Side-chain changes in a minibinder against a Chryseobacterium DUF2490 protein

The target, a DUF2490 domain-containing protein from Chryseobacterium capnotolerans, or possibly one domain of it: MQDVLIFKYHTLKFENRFRAEKSWFYEPNQDLHSDRYRFRYRLNISVPLNSKSITPGTIFANAYSEIFFVTEKPIFARNRLYGGFGYQVDEIFGLAFGYLWQREFGNAGNKNLHFLYLALNINIDDSQQKHYHFPGAD

The starting design, a 90-residue minibinder: QHDDGEELTTKIRITILLAKDDDGNWILAIQIQVYVEIDGKLKMKITFVYAKPLNDDDDDDDDLLDALDDFLDDNDGFFYYEEEEEEEEQ

Folding the sequences together gives this model.
Amino acid sequence: MQDVLIFKYHTLKFENRFRAEKSWFYEPNQDLHSDRYRFRYRLNISVPLNSKSITPGTIFANAYSEIFFVTEKPIFARNRLYGGFGYQVDEIFGLAFGYLWQREFGNAGNKNLHFLYLALNINIDDSQQKHYHFPGAD
Amino acid sequence: QHDDGEELTTKIRITILLAKDDDGNWILAIQIQVYVEIDGKLKMKITFVYAKPLNDDDDDDDDLLDALDDFLDDNDGFFYYEEEEEEEEQ
């Protein structure tokens, strides 16, 4: 279950995401079933740097923080903090580059993880097949 | 029966991650996420990960690999479009 609340102020976009997850987990070794309940909250702030919105040709920046709560371990289990830049090259390709810090909280101690992050996003619209399968419908 | 207006979209994210933990262990990982949407609704998400420890000298990479695996298990494609569908989707 998830709820997203978006607020804009000028070119700034604030996205608040609340997510409750139930995962059940299964091992191929059989008889290994478990359930996890997790609640996550993320605040992301994004801003286009050379336009009014993120469209083809836009360079943008964003940063987010996310906190994770669980029901059976330290309640505050994980925190993420990301900051970076992106470039929406065209309608198909986008790039993002940033830094992510993740802190995990455990009974045996805390752990920090550092990620240098480079991503390529590809958006492929495959609706050609549907258009071709409709002979004359439109 | 074919439905008019059905749209198939495939979104692919290729992520290169250079990860480091508090013990000085480094891992280079490549993650490929494939999302398939029909009519704007997410129908399938598949994640592939390849990771290679950069430390040649010991096995401390197992802890970092476990942490990376937890990261990927928790990863939802970030804010790009993980949407909701629980909500009351109309």
């Amino acid at each position: 279950m998830q709820d997203v609340l978006i607020f804009k102020y000028h070119t700034l976009k604030f996205e608040n995401r609340f997510r409750a997850e139930k995962s059940w987990f299964y091992e191929p070794n059989q008889d290994l079933h478990s359930d996890r309940y997790r609640f996550r909250y993320r605040l992301n702030i994004s801003v286009p740097l050379n336009s009014k919105s993120i469209t083809p040709g836009t360079i943008f920046a964003n940063a987010y923080s996310e906190i994770f709560f669980v029901t059976e371990k330290p309640i505050f289990a994980r925190n993420r903090l990301y900051g970076g830049f992106g470039y929406q090259v065209d309608e198909i390709f986008g790039l993002a580059f940033g830094y992510l810090w993740q802190r995990e909280f455990g009974n045996a101690g805390n752990k920090n993880l550092h990620f240098l992050y480079l991503a390529l996003n590809i958006n492929i619209d495959d609706s050609q097949q549907k258009h071709y399968h409709f002979p004359g419908a439109d | 029966q074919h439905d008019d207006g059905e749209e198939l979209t495939t979104k692919i994210r290729i992520t290169i991650l250079l990860a480091k933990d508090d013990d000085g262990n480094w891992i280079l990982a490549i993650q490929i996420q494939v999302y398939v949407e029909i009519d704007g609704k997410l129908k399938m998400k598949i994640t592939f990960v390849y990771a290679k420890p950069l430390n040649d000298d010991d096995d401390d990479d197992d802890d970092l690999l476990d942490a990376l695996d937890d990261f990927l298990d928790d990863n939802d494609g970030f804010f790009y479009y993980e949407e909701e569908e629980e909500e009351e989707e109309q």

The site lay mostly on the target's β-strands. The binder's first strand, from Leu8 to Lys20, paired antiparallel with the target's stretch from His114 to Asp126 through backbone hydrogen bonds. A binder helix rested alongside, with Leu68 against the target's Phe115, Phe71 against its Arg80 and Leu100, Phe78 against its Tyr117, and Asp76 in a salt bridge with its Arg17.

All structures here were modelled, and every verdict on binding came from calculation rather than measurement. Each variant was built on and compared with the baseline, the best design up to that point. Changes always refer to binder residues.

Asp3Glu was predicted to be harmless. This loop residue near the binder's N-terminus had no lasting contact with the target in either form, so a longer side chain with the same charge apparently had little to act on. The starting design remained the baseline.

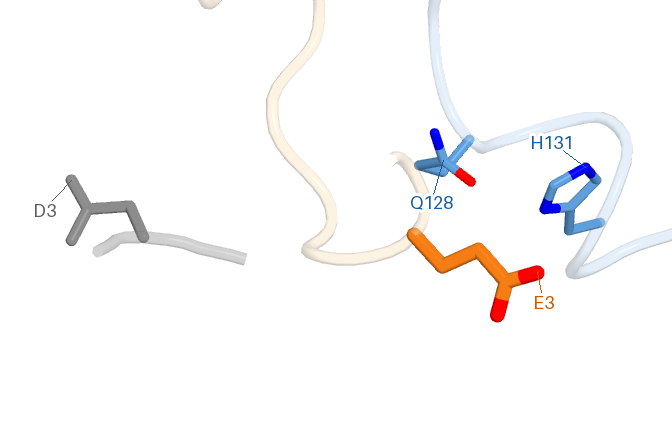
Asp3Glu near the target's Gln128 and His131, with the old binder overlaid on the new pose, the old side chain gray, the new one orange and target residues blue. Here and below, any dashes link polar atoms that lie close in one sampled model; only those that persist from model to model count as bonds in the text.

Thr10Ile + Phe78Asp was predicted to be helpful and became the baseline. On the strand, Ile10 kept the backbone hydrogen bond that threonine had made with the target's Ile124, while nearby Leu8 stopped packing against the target's Asp126. On the helix, position 78 traded an aromatic contact with the target's Tyr117 for a salt bridge with its Arg42. A carboxylate plausibly suited this arginine-rich surface, but isoleucine also favors strands, and neither change was tested alone.

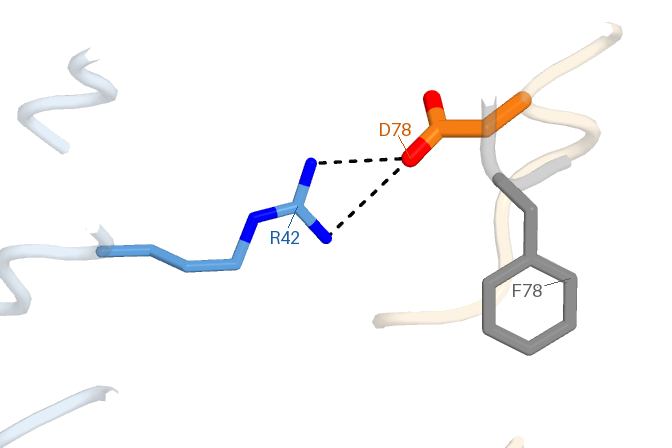
Phe78Asp beside the target's Arg42, with the old binder overlaid on the new pose.

Asp74Ala + Asp76Asn came out as harmful in the prediction and was dropped. In the baseline, the helix's Asp74 formed salt bridges with the target's Arg17, Arg19, Arg40 and Arg80, and Asp76 paired with Arg19. Ala74 held no contact, and Asn76 only grazed the target's Tyr117. The binder's Asp70 and Asp73 picked up contacts with the target's Arg80 and Arg40, respectively, but these seemingly could not make up for the lost charges.

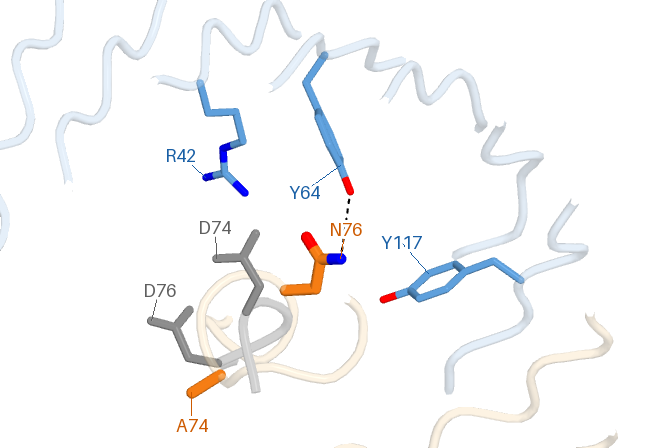
Asp74Ala + Asp76Asn with the target's Arg42, Tyr64 and Tyr117, the old binder overlaid on the new pose.

Lys20Arg was computed to be harmless, leaving the baseline as it was. Both residues hydrogen-bonded to the target's His114 through the backbone at the end of the paired strand, an interaction that one long basic side chain should support as well as another.

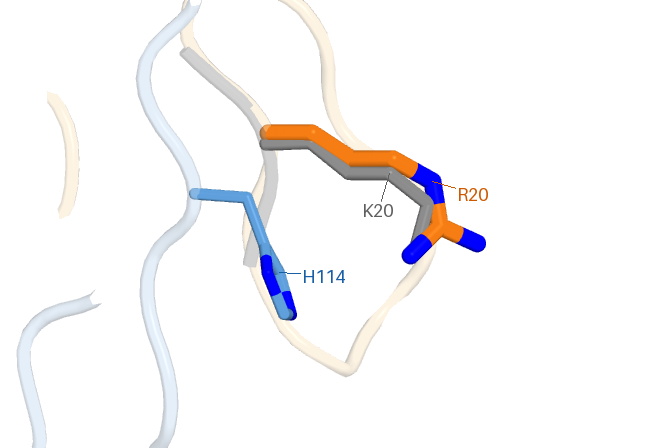
Lys20Arg next to the target's His114.

For Glu82Asp, the prediction was no real difference, and it was not kept. Glu82, on the helix, had a salt bridge with the target's Lys8 and a backbone hydrogen bond with its Ile54. The shorter aspartate lost both and merely brushed Ile54, which suggests that these contacts had contributed little.

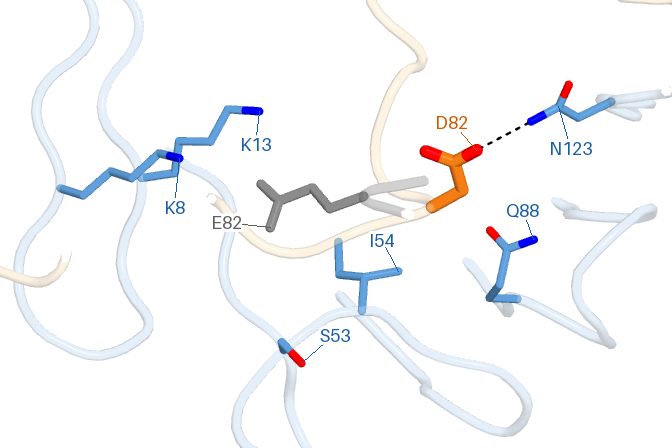
Glu82Asp with the target's Lys8, Lys13, Ser53, Ile54, Gln88 and Asn123.

Asp21Arg + Glu88Tyr was predicted to be harmful and was discarded. At the end of the strand, Asp21 had rested against the target's Lys111, whereas Arg21 lay against its Leu113 and the binder shifted. The binder's Leu17 came off the target's Phe115, and its Asp22 exchanged a hydrogen bond to the target's Asn112 backbone for one to His114. Reversing a charge near a lysine may have unsettled this end. Position 88 had no steady target contact either way, though an indirect effect could not be excluded.

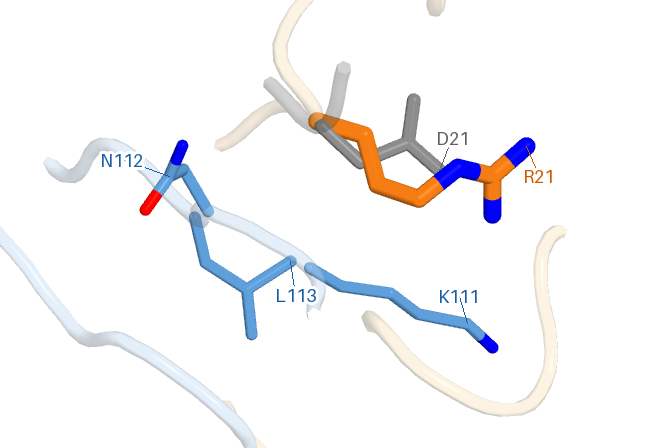
Asp21Arg with the target's Lys111, Asn112 and Leu113.

Asp70Glu, by the calculations, was helpful, and it entered the baseline. Both acids formed salt bridges from the helix to the target's Arg38 and Arg78, although glutamate no longer packed against Arg78. The binder moved, and its Ile16 gained packing against the target's Leu118. The extra methylene may have let the helix hold its arginine partners while the strand settled more closely.

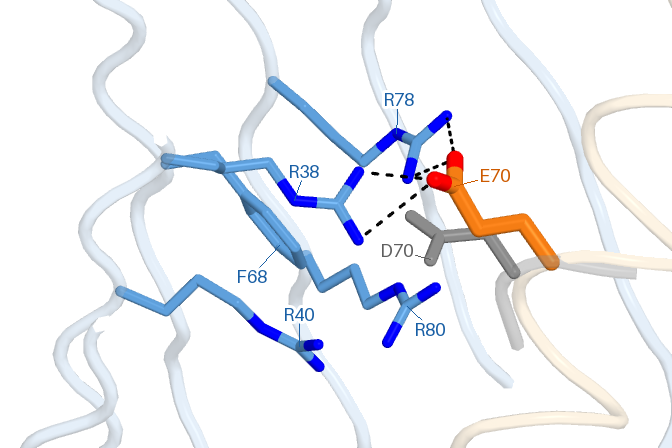
Asp70Glu with the target's Arg38, Arg40, Phe68, Arg78 and Arg80.

Leu68Tyr + Tyr81Lys was predicted to be very harmful and went no further. Both positions were on the helix. Leu68 had packed against the target's Phe115, a contact the bulkier tyrosine failed to keep, and neither residue at 81 engaged the target steadily. In the altered pose, the binder's Thr15 reached the target's Ala119, but its Arg13, Asp63 and Glu70 lost their links to the target's Tyr117, Lys111 and Arg78, respectively. Poor fit at 68, added positive charge near a basic surface, or both could have been responsible.

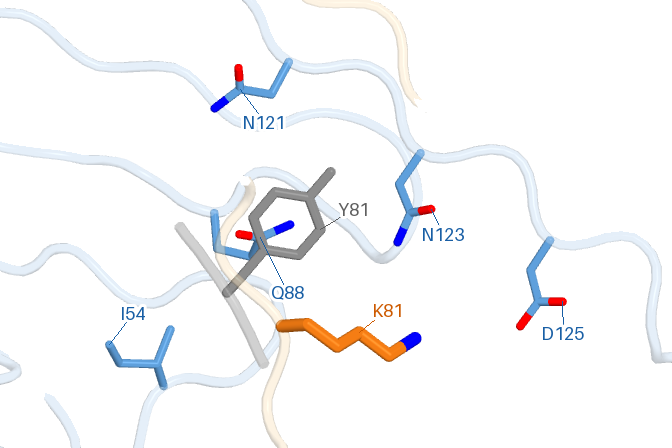
Tyr81Lys with the target's Ile54, Gln88, Asn121, Asn123 and Asp125.

With Asp21Asn + Glu89Gln, the computed effect was harmful, so the baseline stood. Position 21 only skimmed the target's Asn112 and Leu113 before and after, and position 89, in the tail, had no stable contact. The binder nevertheless shifted: Ile16 left the target's Leu118 and Asn75 lost a hydrogen bond to its Tyr117, while Arg13 gained packing on its Ala119. The changed residues' own contacts did not explain the result, though reduced negative charge may have mattered.

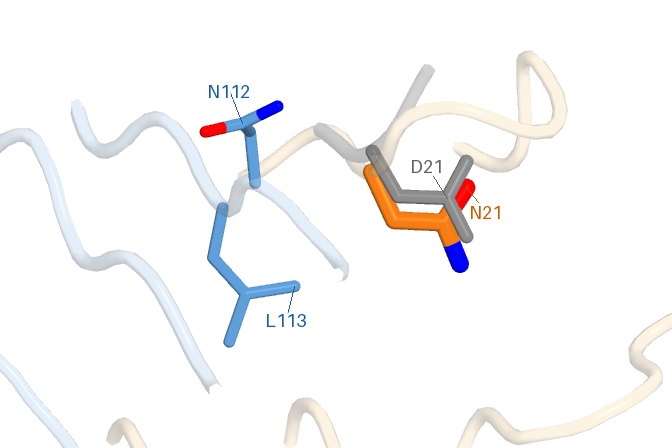
Asp21Asn beside the target's Asn112 and Leu113.

Tyr81Glu was predicted to be helpful and was carried forward. Where tyrosine had found no steady partner, glutamate made a hydrogen bond with the target's Gln2 and a salt bridge with its Arg19. As the pose adjusted, the binder's Asp78 gained a salt bridge with the target's Arg17, and its Arg13 gave up a hydrogen bond to the target's Tyr117. The benefit probably came from extending the helix's acidic face along the arginines.

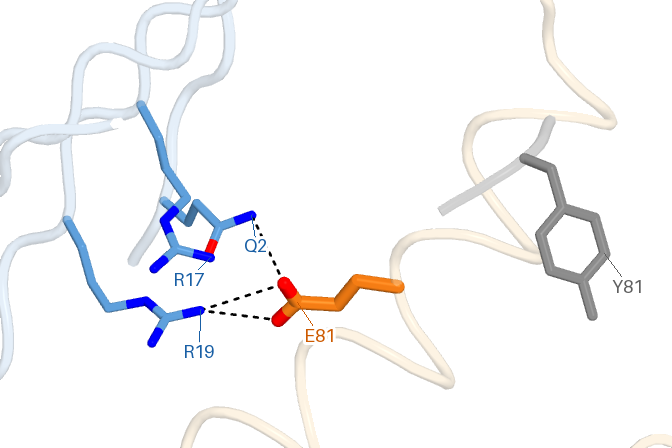
Tyr81Glu with the target's Gln2, Arg17 and Arg19, the old binder overlaid on the new pose.

Asp58Ser looked harmless in the prediction and was not adopted. This loop position stayed clear of the target with either side chain, so not every negative charge on the binder seemed to be needed.

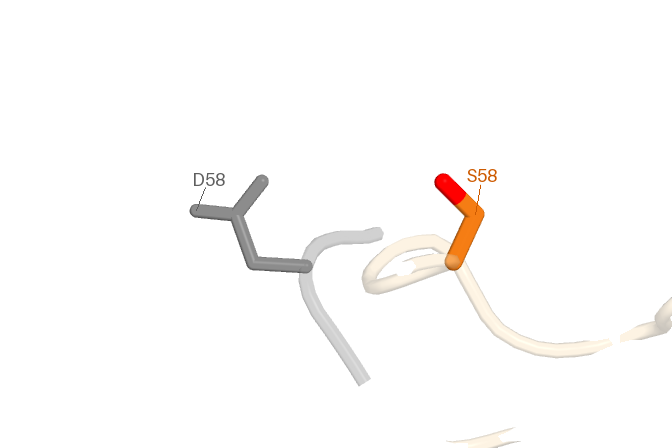
Asp58Ser, with the old binder overlaid on the new pose and no target residue near enough to draw.

Thr9Phe + Asp63Glu was predicted to be neutral, and the baseline was retained. On the strand, Thr9 had only brushed the target's Asn123 to Asp125, whereas Phe9 packed against Asp125. On the helix, Glu63 kept the salt bridge to the target's Lys111 and added packing there, and the binder's Asp23 also paired with that lysine. Meanwhile, the binder's Glu7 and Lys11 came away from the target's Ser127 and Asn123, so gains and losses may have cancelled.

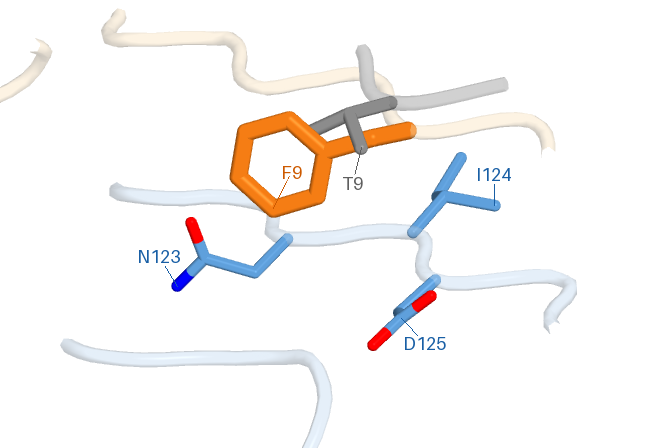
Thr9Phe with the target's Asn123, Ile124 and Asp125.

Asp74Asn was predicted to be strongly harmful and was rejected. Aspartate had bridged the target's Arg19, Arg40 and Arg80, but asparagine managed only a hydrogen bond and packing with Arg40. The binder shifted, its Leu68 leaving the target's Phe115 and its Glu81 losing the target's Arg19. Because the two side chains are nearly the same size, this single change pointed to the charge at 74 as an anchor for the helix, consistent with the earlier variant containing Asp74Ala.

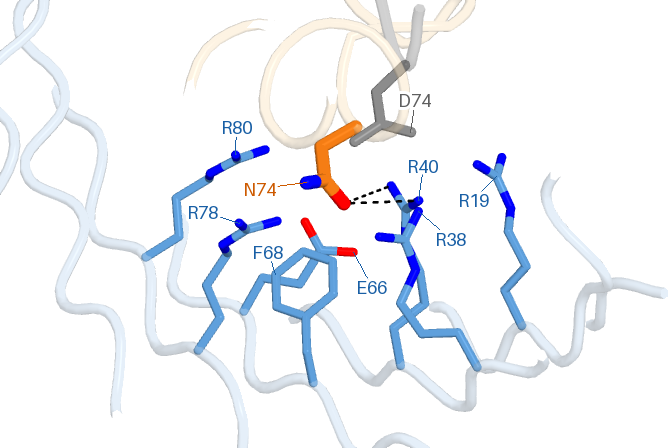
Asp74Asn with the target's Arg19, Arg38, Arg40, Glu66, Phe68, Arg78 and Arg80.

The calculations rated Lys11Ser harmless, and the baseline did not change. Lysine had packed against the target's Asn123 from the paired strand, and serine hydrogen-bonded to it instead. One modest contact apparently stood in for the other.

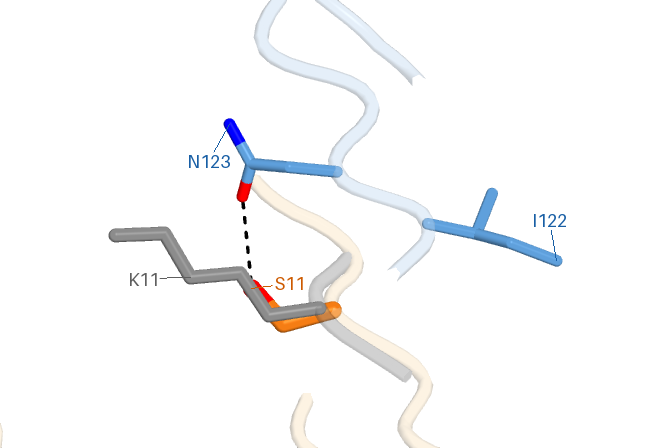
Lys11Ser with the target's Ile122 and Asn123.

Lys20Arg + Asn75Glu was predicted to be severely harmful and was set aside. Arg20 preserved the backbone bond with the target's His114, but Glu75, on the helix, lost asparagine's hydrogen bond to the target's Tyr117 and found no replacement. The pose moved, breaking the salt bridges from the binder's Asp78 and Glu81 to the target's Arg17 and Arg19. New contacts from the binder's Asp22 and Phe79 to the target's Asn112 and Asn121 did not appear to compensate. Since Lys20Arg alone had been harmless on an earlier baseline, Asn75Glu was the likelier cause.

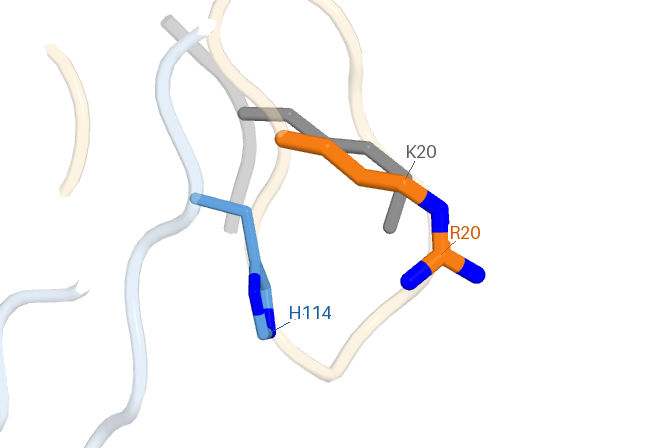
Lys20Arg alongside the target's His114.

Ala67Arg was very harmful according to the prediction and was not kept. The small helix residue had sat lightly against the target's Gln102, Glu104, Leu113 and Phe115. Arginine pressed on Leu113 and Lys111, bringing like charges together. The binder shifted and lost Asp63's salt bridge to that lysine, along with the packing of Arg13 and Leu18 on the target's Asn121 and Leu116, although Asp76 and Phe79 reached the target's Arg19 and Asn121. Both bulk and repulsion probably contributed.

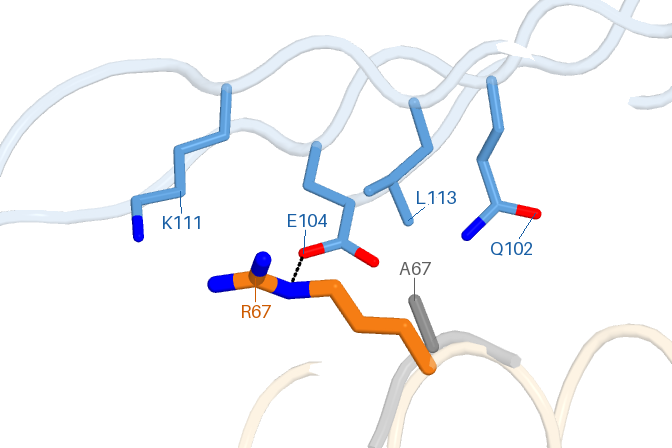
Ala67Arg with the target's Gln102, Glu104, Lys111 and Leu113.

The best design overall carried Thr10Ile + Asp70Glu + Phe78Asp + Tyr81Glu. It was predicted to be far better than the start, with a confidently modelled interface.

Its sequence: QHDDGEELTIKIRITILLAKDDDGNWILAIQIQVYVEIDGKLKMKITFVYAKPLNDDDDDDDDLLDALDEFLDDNDGDFYEEEEEEEEEQ

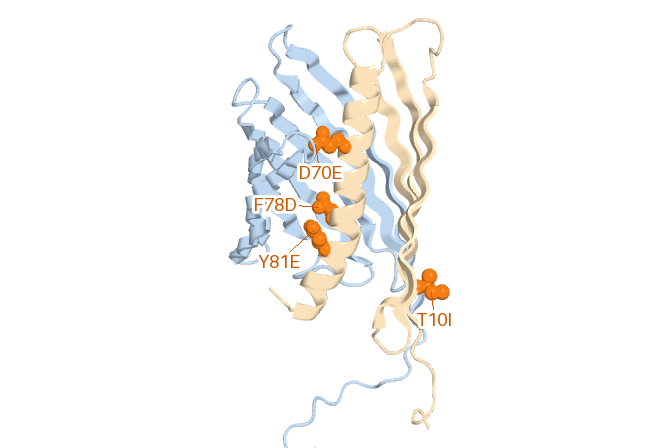
The whole final complex, with the target pale blue, the binder pale orange and the side chains that differ from the start as orange spheres.

For this target, the predictions favored a paired strand backed by an acidic helix. The strand's even positions from 8 to 20 supplied the backbone hydrogen bonds, with hydrophobic Ile14, Ile16 and Leu18 against the target's Leu120, Leu118 and Leu116. The binder's Leu17, Ala19, Leu68 and Phe71 covered the target's patch of Leu100, Phe115 and Tyr117. On the helix, carboxylates were favored where they met basic target residues: Asp74 above all, among Arg19, Arg40 and Arg80, then Glu70 at Arg38 and Arg78, Glu81 at Arg19, and probably Asp78 at Arg17 and Arg42. Either acid appeared to serve at 63, opposite the target's Lys111.

The predictions argued against neutralizing Asp74 or replacing the small Ala67 with a large basic residue. Acid was not welcome everywhere, since position 75 seemed to prefer neutral asparagine against the target's Tyr117. On the weaker evidence of paired changes, they also favored keeping Asp21 and Leu68 and avoiding lysine at 81.